# A nanobody against a helical face of an integrase DNA-binding domain

A surface that mixes leucines and aromatic rings with charges of both signs poses an awkward problem: a binder must cover the greasy parts without leaving buried charges unpaired. Here that surface was a largely helical site on an integrase DNA-binding domain-containing protein from Rhodobacterales. Every structure and binding effect below was computed, not measured.

Target sequence: MATLNPNTHVLLDGEVKVYKRPNSKRWQATFKIDEHWIRISTGKRDLEEAKTVAREQYLDYRFRAKHDLTVVTKRFEDVAL

Starting nanobody: QVQLQESGGGLVQAGGSLRLSCAASGRTSGLYPMAWFRQTPGKEREFVAAIGLKTGDTLYADSVKGRLTISRGNAKNTVSLQMNVLKPDDTAVYYCAAKDKSVPFRFDYWGQGTQVTVSS

This is the structural model for those sequences.
């Protein structure tokens, strides 16, 4: 059974959403860290590659946010890859 | 440099349990999460679970929730993966991985892997 919306996929028990915008062939990811929503481009056209990128980026943000705010700066701002 | 060493793999019957362990050595002061991935031949490696070394925060792949438990070990920079109610589909090489604070957005260190084989 495919997802309810083929352009939107939910990962990690709802923590990460991977989706396409109407004007893009590349997958985007969004997730919440603390009280801030993060939106990034995965840079991938392939869904499974995009999911891999999204999970790895979520892991990095989630675990960094609890330890060191300065580490988040370089990639936190990189939402329109 | 950081070295990761997995242990605890082996052959087990379906429904059984195994406990994997991973110890990090070397320049470990910058590590902040450790994780388990698994891979079967011909497929991309699959995220299994991660834990924050200082916080204890955990995250699980949907496919393993409720059966696998990641925890910090008693030794410094050691993590364990308790695997219960194992299925043949859990057969894979299990890799330990770690991220360094200074290198964002990927796991930098990987172990050699330990084979888990679940027979019917």

Numbering runs sequentially along each chain rather than by an antibody scheme. All edits were to the binder, each design building on the best design so far.

## 1. K101Q

Lys101 in CDR3 made a backbone hydrogen bond to the target's Arg64. Replacing it with glutamine was predicted to be neutral, and the edit was not kept. The complex could not be modelled reliably, but the result suggested that this charge mattered little.

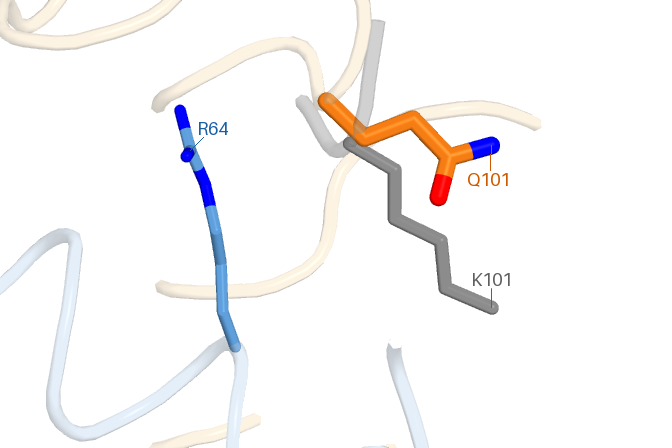
K101Q beside the target's Arg64, with the old side chain gray, the new one orange and target residues blue. The close-ups each come from a single predicted structure, whose polar contacts are dashed; a bond that most other predictions lack is treated as absent in the text.

## 2. G52M/K101Q

The same glutamine was paired with an edit at Gly52, a CDR2 residue that grazed the target's Phe63. Predicted binding was weaker, with no dependable pose, and the pair was dropped. Since K101Q alone had changed little, methionine was the likelier cause, perhaps needing room that glycine had not.

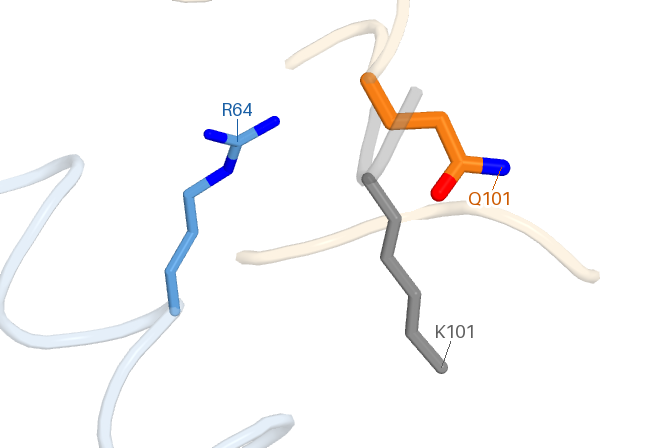
K101Q with the target's Arg64.

## 3. D57M

Asp57 in CDR2 formed a salt bridge with the target's Arg62 and lay against Phe63 and Lys66. Methionine was predicted to diminish binding and was discarded. Its placement was uncertain, but a neutral side chain probably served those two basic neighbours less well than a carboxylate.

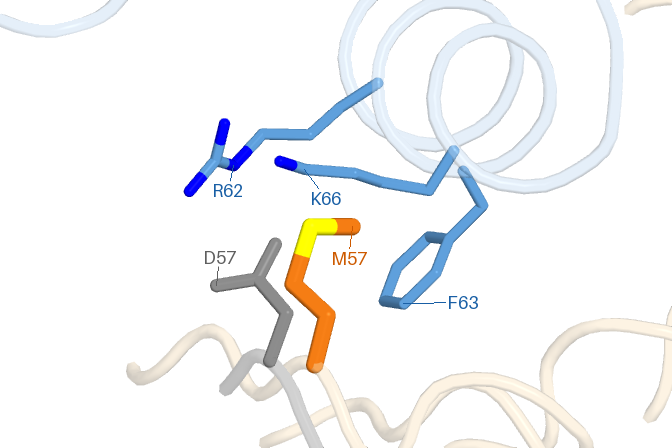
D57M with the target's Arg62, Phe63 and Lys66.

## 4. A50Y

Ala50 in CDR2 rested on the target's Phe63. With tyrosine there, predicted affinity was lower, so alanine stayed. No convincing pose emerged; a broad, rigid ring may have fitted this space poorly.

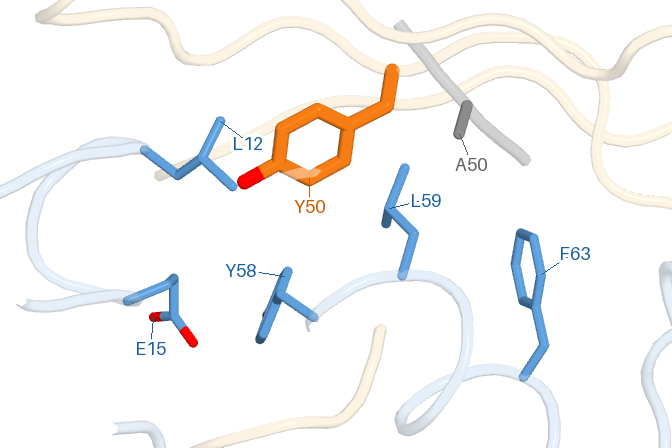
A50Y among the target's Leu12, Tyr58, Leu59 and Phe63.

## 5. Y32N/I51N/K54T

Tyr32 in CDR1 hydrogen-bonded to the target's Asp60 and leaned on Phe63 and Arg64. In CDR2, Ile51 brushed Phe63 and Lys54 lay against the target's His67. The design was expected to be a weaker binder and was set aside. Its geometry was unresolved, though three smaller polar residues plausibly offered less nonpolar surface for packing.

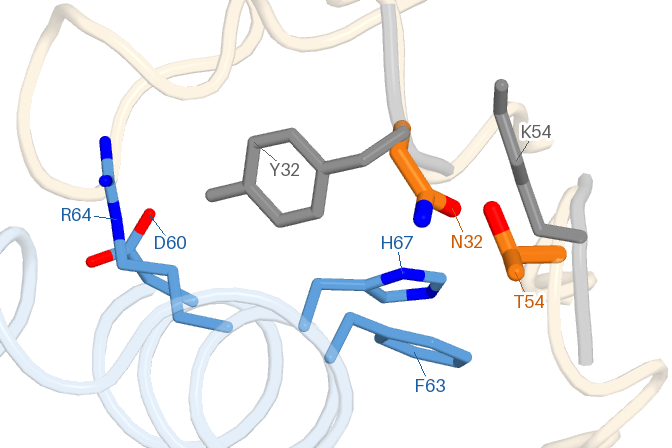
Y32N and K54T, overlaid on the earlier pose, with the target's Asp60, Phe63, Arg64 and His67.

## 6. L59Y/K101F/P104Y

The binder's Leu59 in CDR2 nestled against the target's Tyr58, Leu59 and Arg62. In CDR3, Lys101 bonded to Arg64 through the backbone, while Pro104 skimmed Asp60 and Arg64. Together the three aromatics were predicted to be deleterious and were not retained. Crowding was possible, but without a trustworthy pose no single ring could be blamed.

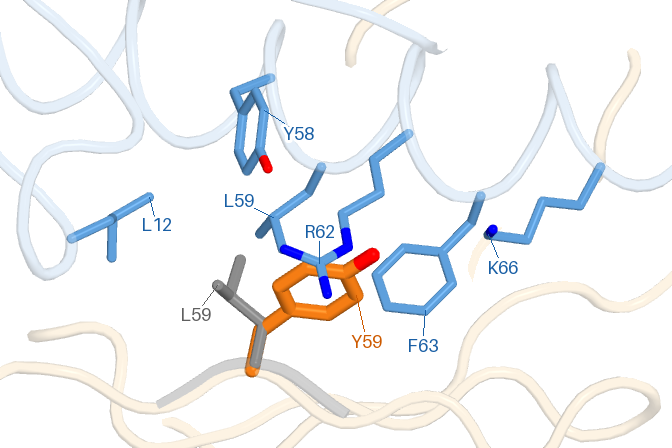
L59Y, overlaid on the earlier pose, near the target's Tyr58, Leu59, Arg62 and Phe63.

## 7. F105N

Phe105 in CDR3 covered the target's Gln57, Asp60 and Tyr61 and made a backbone hydrogen bond to Asp60. Predicted binding was essentially unchanged with asparagine, and the starting design stood. Asn105 only grazed Asp60, while the framework's Glu44 no longer sat near the target's like-charged Glu49. Either that relief offset the loss, or the ring contributed less than its contacts implied.

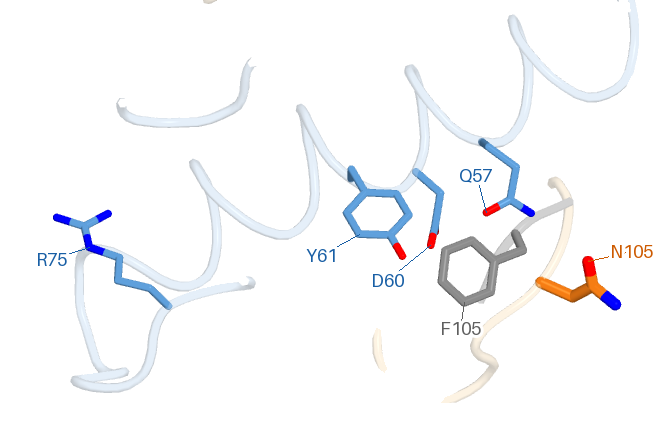
F105N with the target's Gln57, Asp60 and Tyr61.

## 8. T55K/K99N/F105K

Thr55 in CDR2 lightly touched the target's Lys66. In CDR3, Lys99 formed a salt bridge with the target's Asp60, and Phe105 lay across Gln57, Asp60 and Tyr61. The combination was predicted to diminish binding and went no further. No reliable pose was found, but losing the salt bridge or placing a lysine near Lys66 could each have contributed.

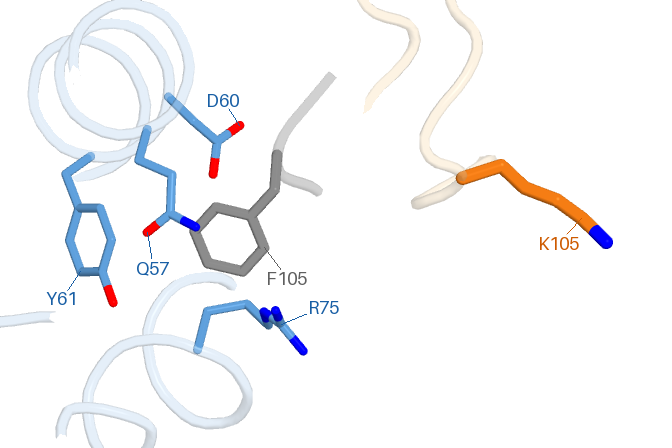
F105K, overlaid on the earlier pose, with the target's Gln57, Asp60 and Tyr61.

## 9. Y32F/P33F

In CDR1, Tyr32 and Pro33 both contacted the target's Phe63, with the tyrosine also touching Arg64 and hydrogen-bonding to Asp60. Predicted binding was stronger, making this the best design so far.

Phe32 gave up the hydrogen bond but extended its packing to the target's His67 and Leu69, while Phe33 met Leu59, Asp60 and Phe63. The framework's Phe37 also reached the target's Glu56. Broader nonpolar coverage probably outweighed the lost bond, although the two edits could not be separated.

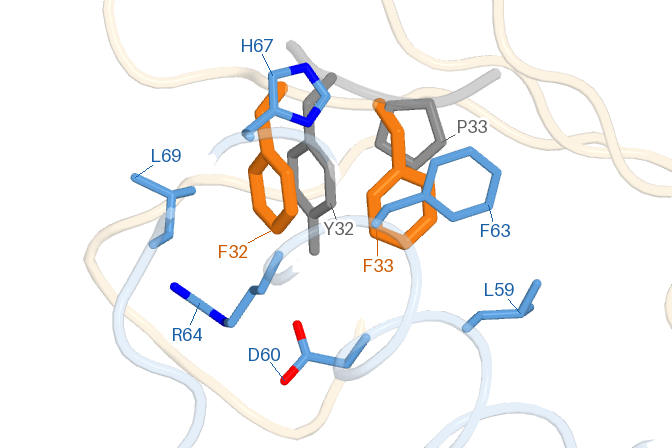
Y32F/P33F with the target's Leu59, Asp60, Phe63, Arg64, His67 and Leu69.

## 10. P104R

Pro104 in CDR3 made only glancing contact with the target's Asp60 and Arg64. Arginine was predicted to boost binding and was carried forward. It packed against both residues and formed a salt bridge with Asp60, against which the binder's Lys99 also settled more closely. The new ion pair apparently more than paid for bringing a positive charge near Arg64.

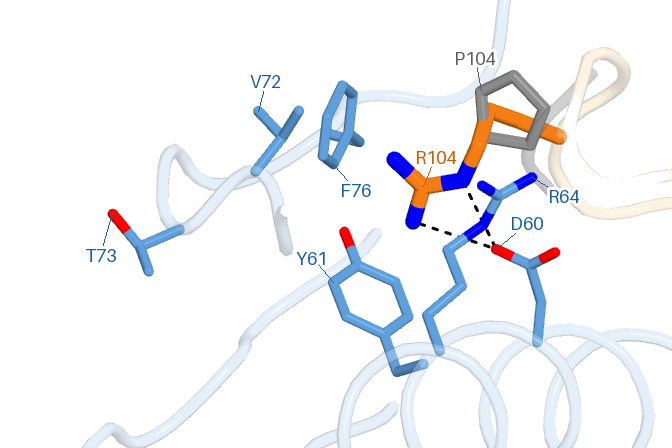
P104R near the target's Asp60, Tyr61 and Arg64.

## 11. L59D

The binder's Leu59 now sat against the target's Tyr58, Arg62 and Phe63. Predicted affinity was far lower with aspartate, so leucine remained. The complex lacked a credible pose. Burying a carboxylate beside two aromatic rings would likely have cost more than the nearby arginine could repay.

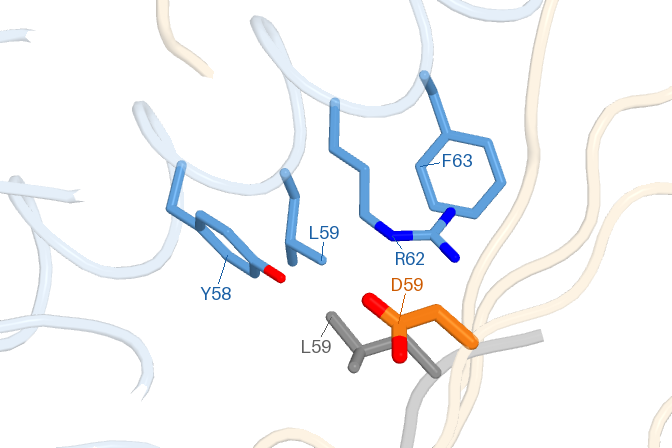
L59D with the target's Tyr58, Leu59, Arg62 and Phe63.

## 12. F33A/A50M/K101R

Phe33 contacted the target's Leu59, Asp60 and Phe63, and Ala50 touched Phe63. Lys101 lay against the target's Leu69 and kept its backbone bond to Arg64. This design was expected to be a stronger binder and became the best design so far.

Ala33 retained only Phe63, while Met50 reached both Leu59 and Phe63. Arg101 preserved the backbone bond, and the binder's Phe105 regained its own with Asp60. In the framework, Glu44 lost its unfavourable approach to the target's Glu49, and Arg45 its salt bridge to Glu56. Flexible methionine may have filled space vacated by the ring at 33, but no edit was isolated.

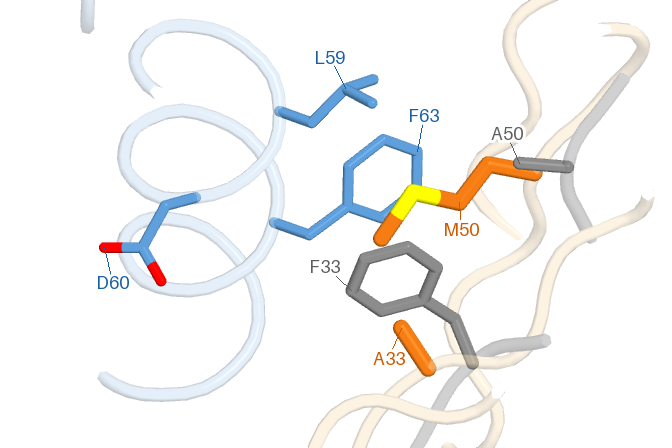
F33A and A50M with the target's Leu59, Asp60 and Phe63.

## 13. M50S/R101W/R104D

Met50 covered the target's Leu59 and Phe63, Arg101 made the backbone bond to Arg64, and Arg104 paired with Asp60. The set was predicted to be strongly deleterious and was abandoned. With no reliable pose, the reasons remained conjectural: serine offered little nonpolar surface, tryptophan added bulk, and aspartate could have repelled Asp60.

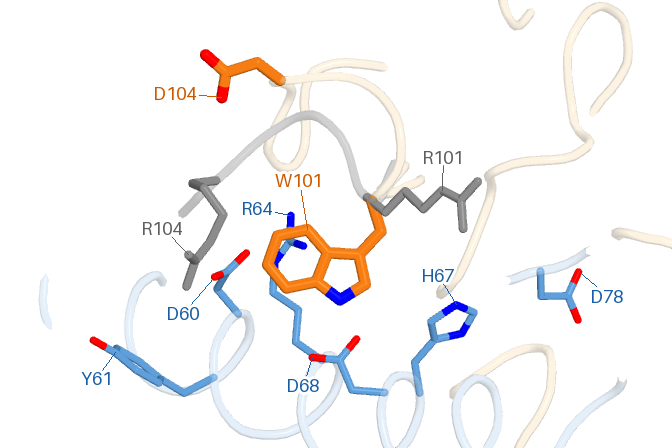
R104D and R101W, overlaid on the earlier pose, near the target's Asp60, Tyr61, Arg64 and His67.

## 14. V103R

Val103 in CDR3 made a backbone hydrogen bond to the target's Arg64. With arginine, predicted binding was much weaker, and the edit was not adopted. The bond survived, and only the contact between the binder's Thr55 and the target's Lys66 disappeared. The contacts did not explain so large a drop.

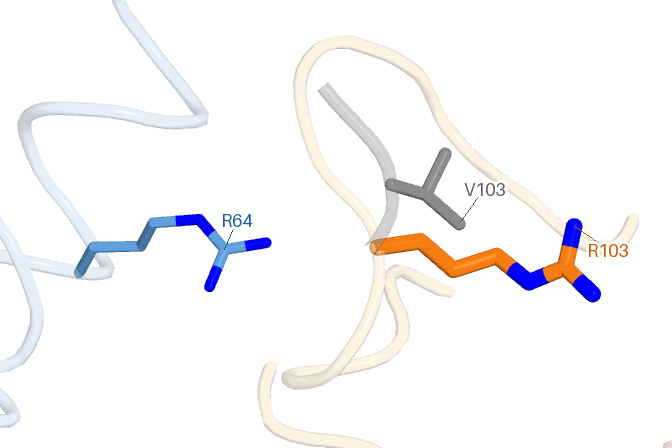
V103R beside the target's Arg64.

## 15. L59I/S102G/V103R/R106K

The binder's Leu59 lay against the target's Tyr58, Arg62 and Phe63. In CDR3, Ser102 brushed Arg64, Val103 bonded to it through the backbone, and Arg106 had no lasting contact. Predicted affinity was higher, and all four edits entered the best design so far.

Ile59 additionally reached the target's Leu12, and Lys106 formed a salt bridge with Glu56. Gly102 made no persistent contact, Arg103 kept the backbone bond, and the binder's Phe107 came away from the target's Leu59. The new contacts may explain the gain. Because V103R alone had fared so poorly, its effect seemed to depend on context, perhaps on the adjacent glycine loosening the loop.

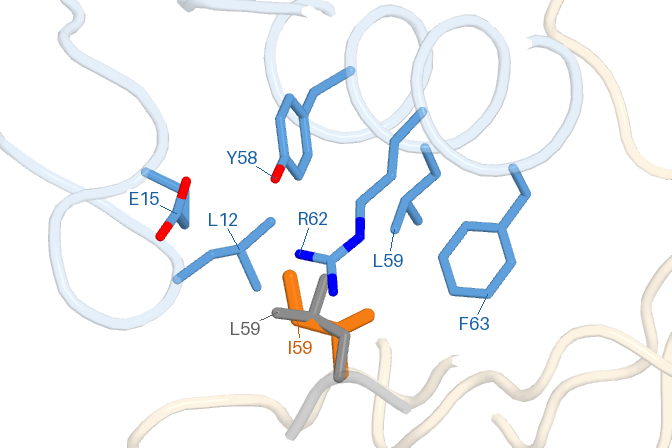
L59I among the target's Leu12, Tyr58, Leu59, Arg62 and Phe63.

## 16. M50A/G52S/I59L/K106R

Met50 rested on the target's Leu59 and Phe63, and Gly52 grazed Phe63. Ile59 spanned the target's Leu12, Tyr58, Arg62 and Phe63, while Lys106 paired with Glu56. These edits were predicted to diminish binding sharply, and none was kept.

Ala50 held only Phe63, and Ser52 merely skimmed Phe63, Lys66 and His67. The binder's Leu59 gained the target's Leu59 but lost Leu12 and Phe63, and Arg106 made no salt bridge. Thinner packing and the missing ion pair probably shared the cost.

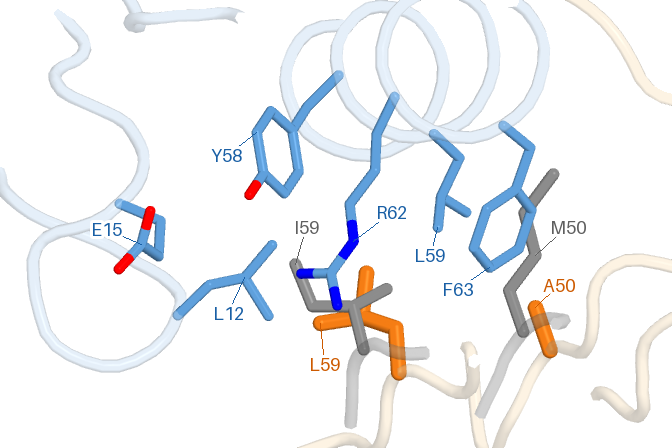
I59L and M50A with the target's Leu12, Tyr58, Leu59, Arg62 and Phe63.

## What this target wants from a binder

Design 15 was the best overall, carrying Y32F/P33A/A50M/L59I/K101R/S102G/V103R/P104R/R106K relative to the start. Its predicted binding was far stronger than that of the starting nanobody, though its interface was modelled with only moderate confidence.

Final sequence: QVQLQESGGGLVQAGGSLRLSCAASGRTSGLFAMAWFRQTPGKEREFVAMIGLKTGDTIYADSVKGRLTISRGNAKNTVSLQMNVLKPDDTAVYYCAAKDRGRRFKFDYWGQGTQVTVSS

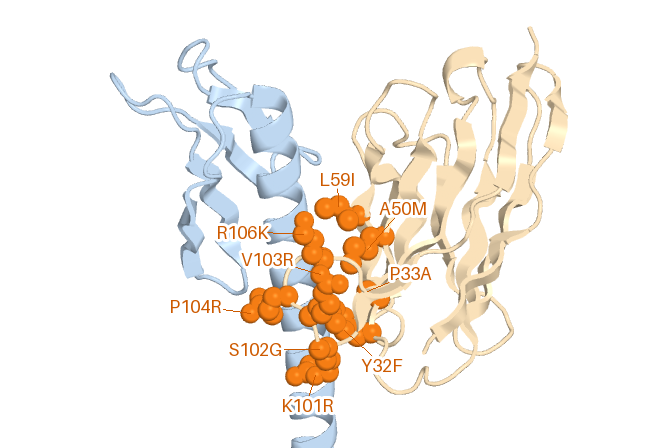
The final complex, with the target pale blue, the binder pale orange and side chains that differ from the start as orange spheres.

The predictions favoured nonpolar coverage of the target's Phe63, Leu59, Tyr58 and Leu12. The binder supplied it with an aromatic ring at 32, a small residue at 33 alongside methionine at 50, a branched aliphatic at 59 and the framework's Phe47. Most of these choices arose in combination, so their individual worth remained uncertain.

Around that patch, the predictions favoured complementary charges. The binder's Asp57 paired with the target's Arg62, Lys99 and Arg104 with Asp60, and Lys106 with Glu56. Single edits supported the acid at 57 and the arginine at 104 most directly. Positions 101 and 105 each tolerated a neutral amide in the starting design.

The predictions argued against aspartate at 59, tyrosine at 50, removing the acid at 57 and, less directly, enlarging Gly52. Arginine at 103 was best avoided on its own, having been accommodated only alongside other edits.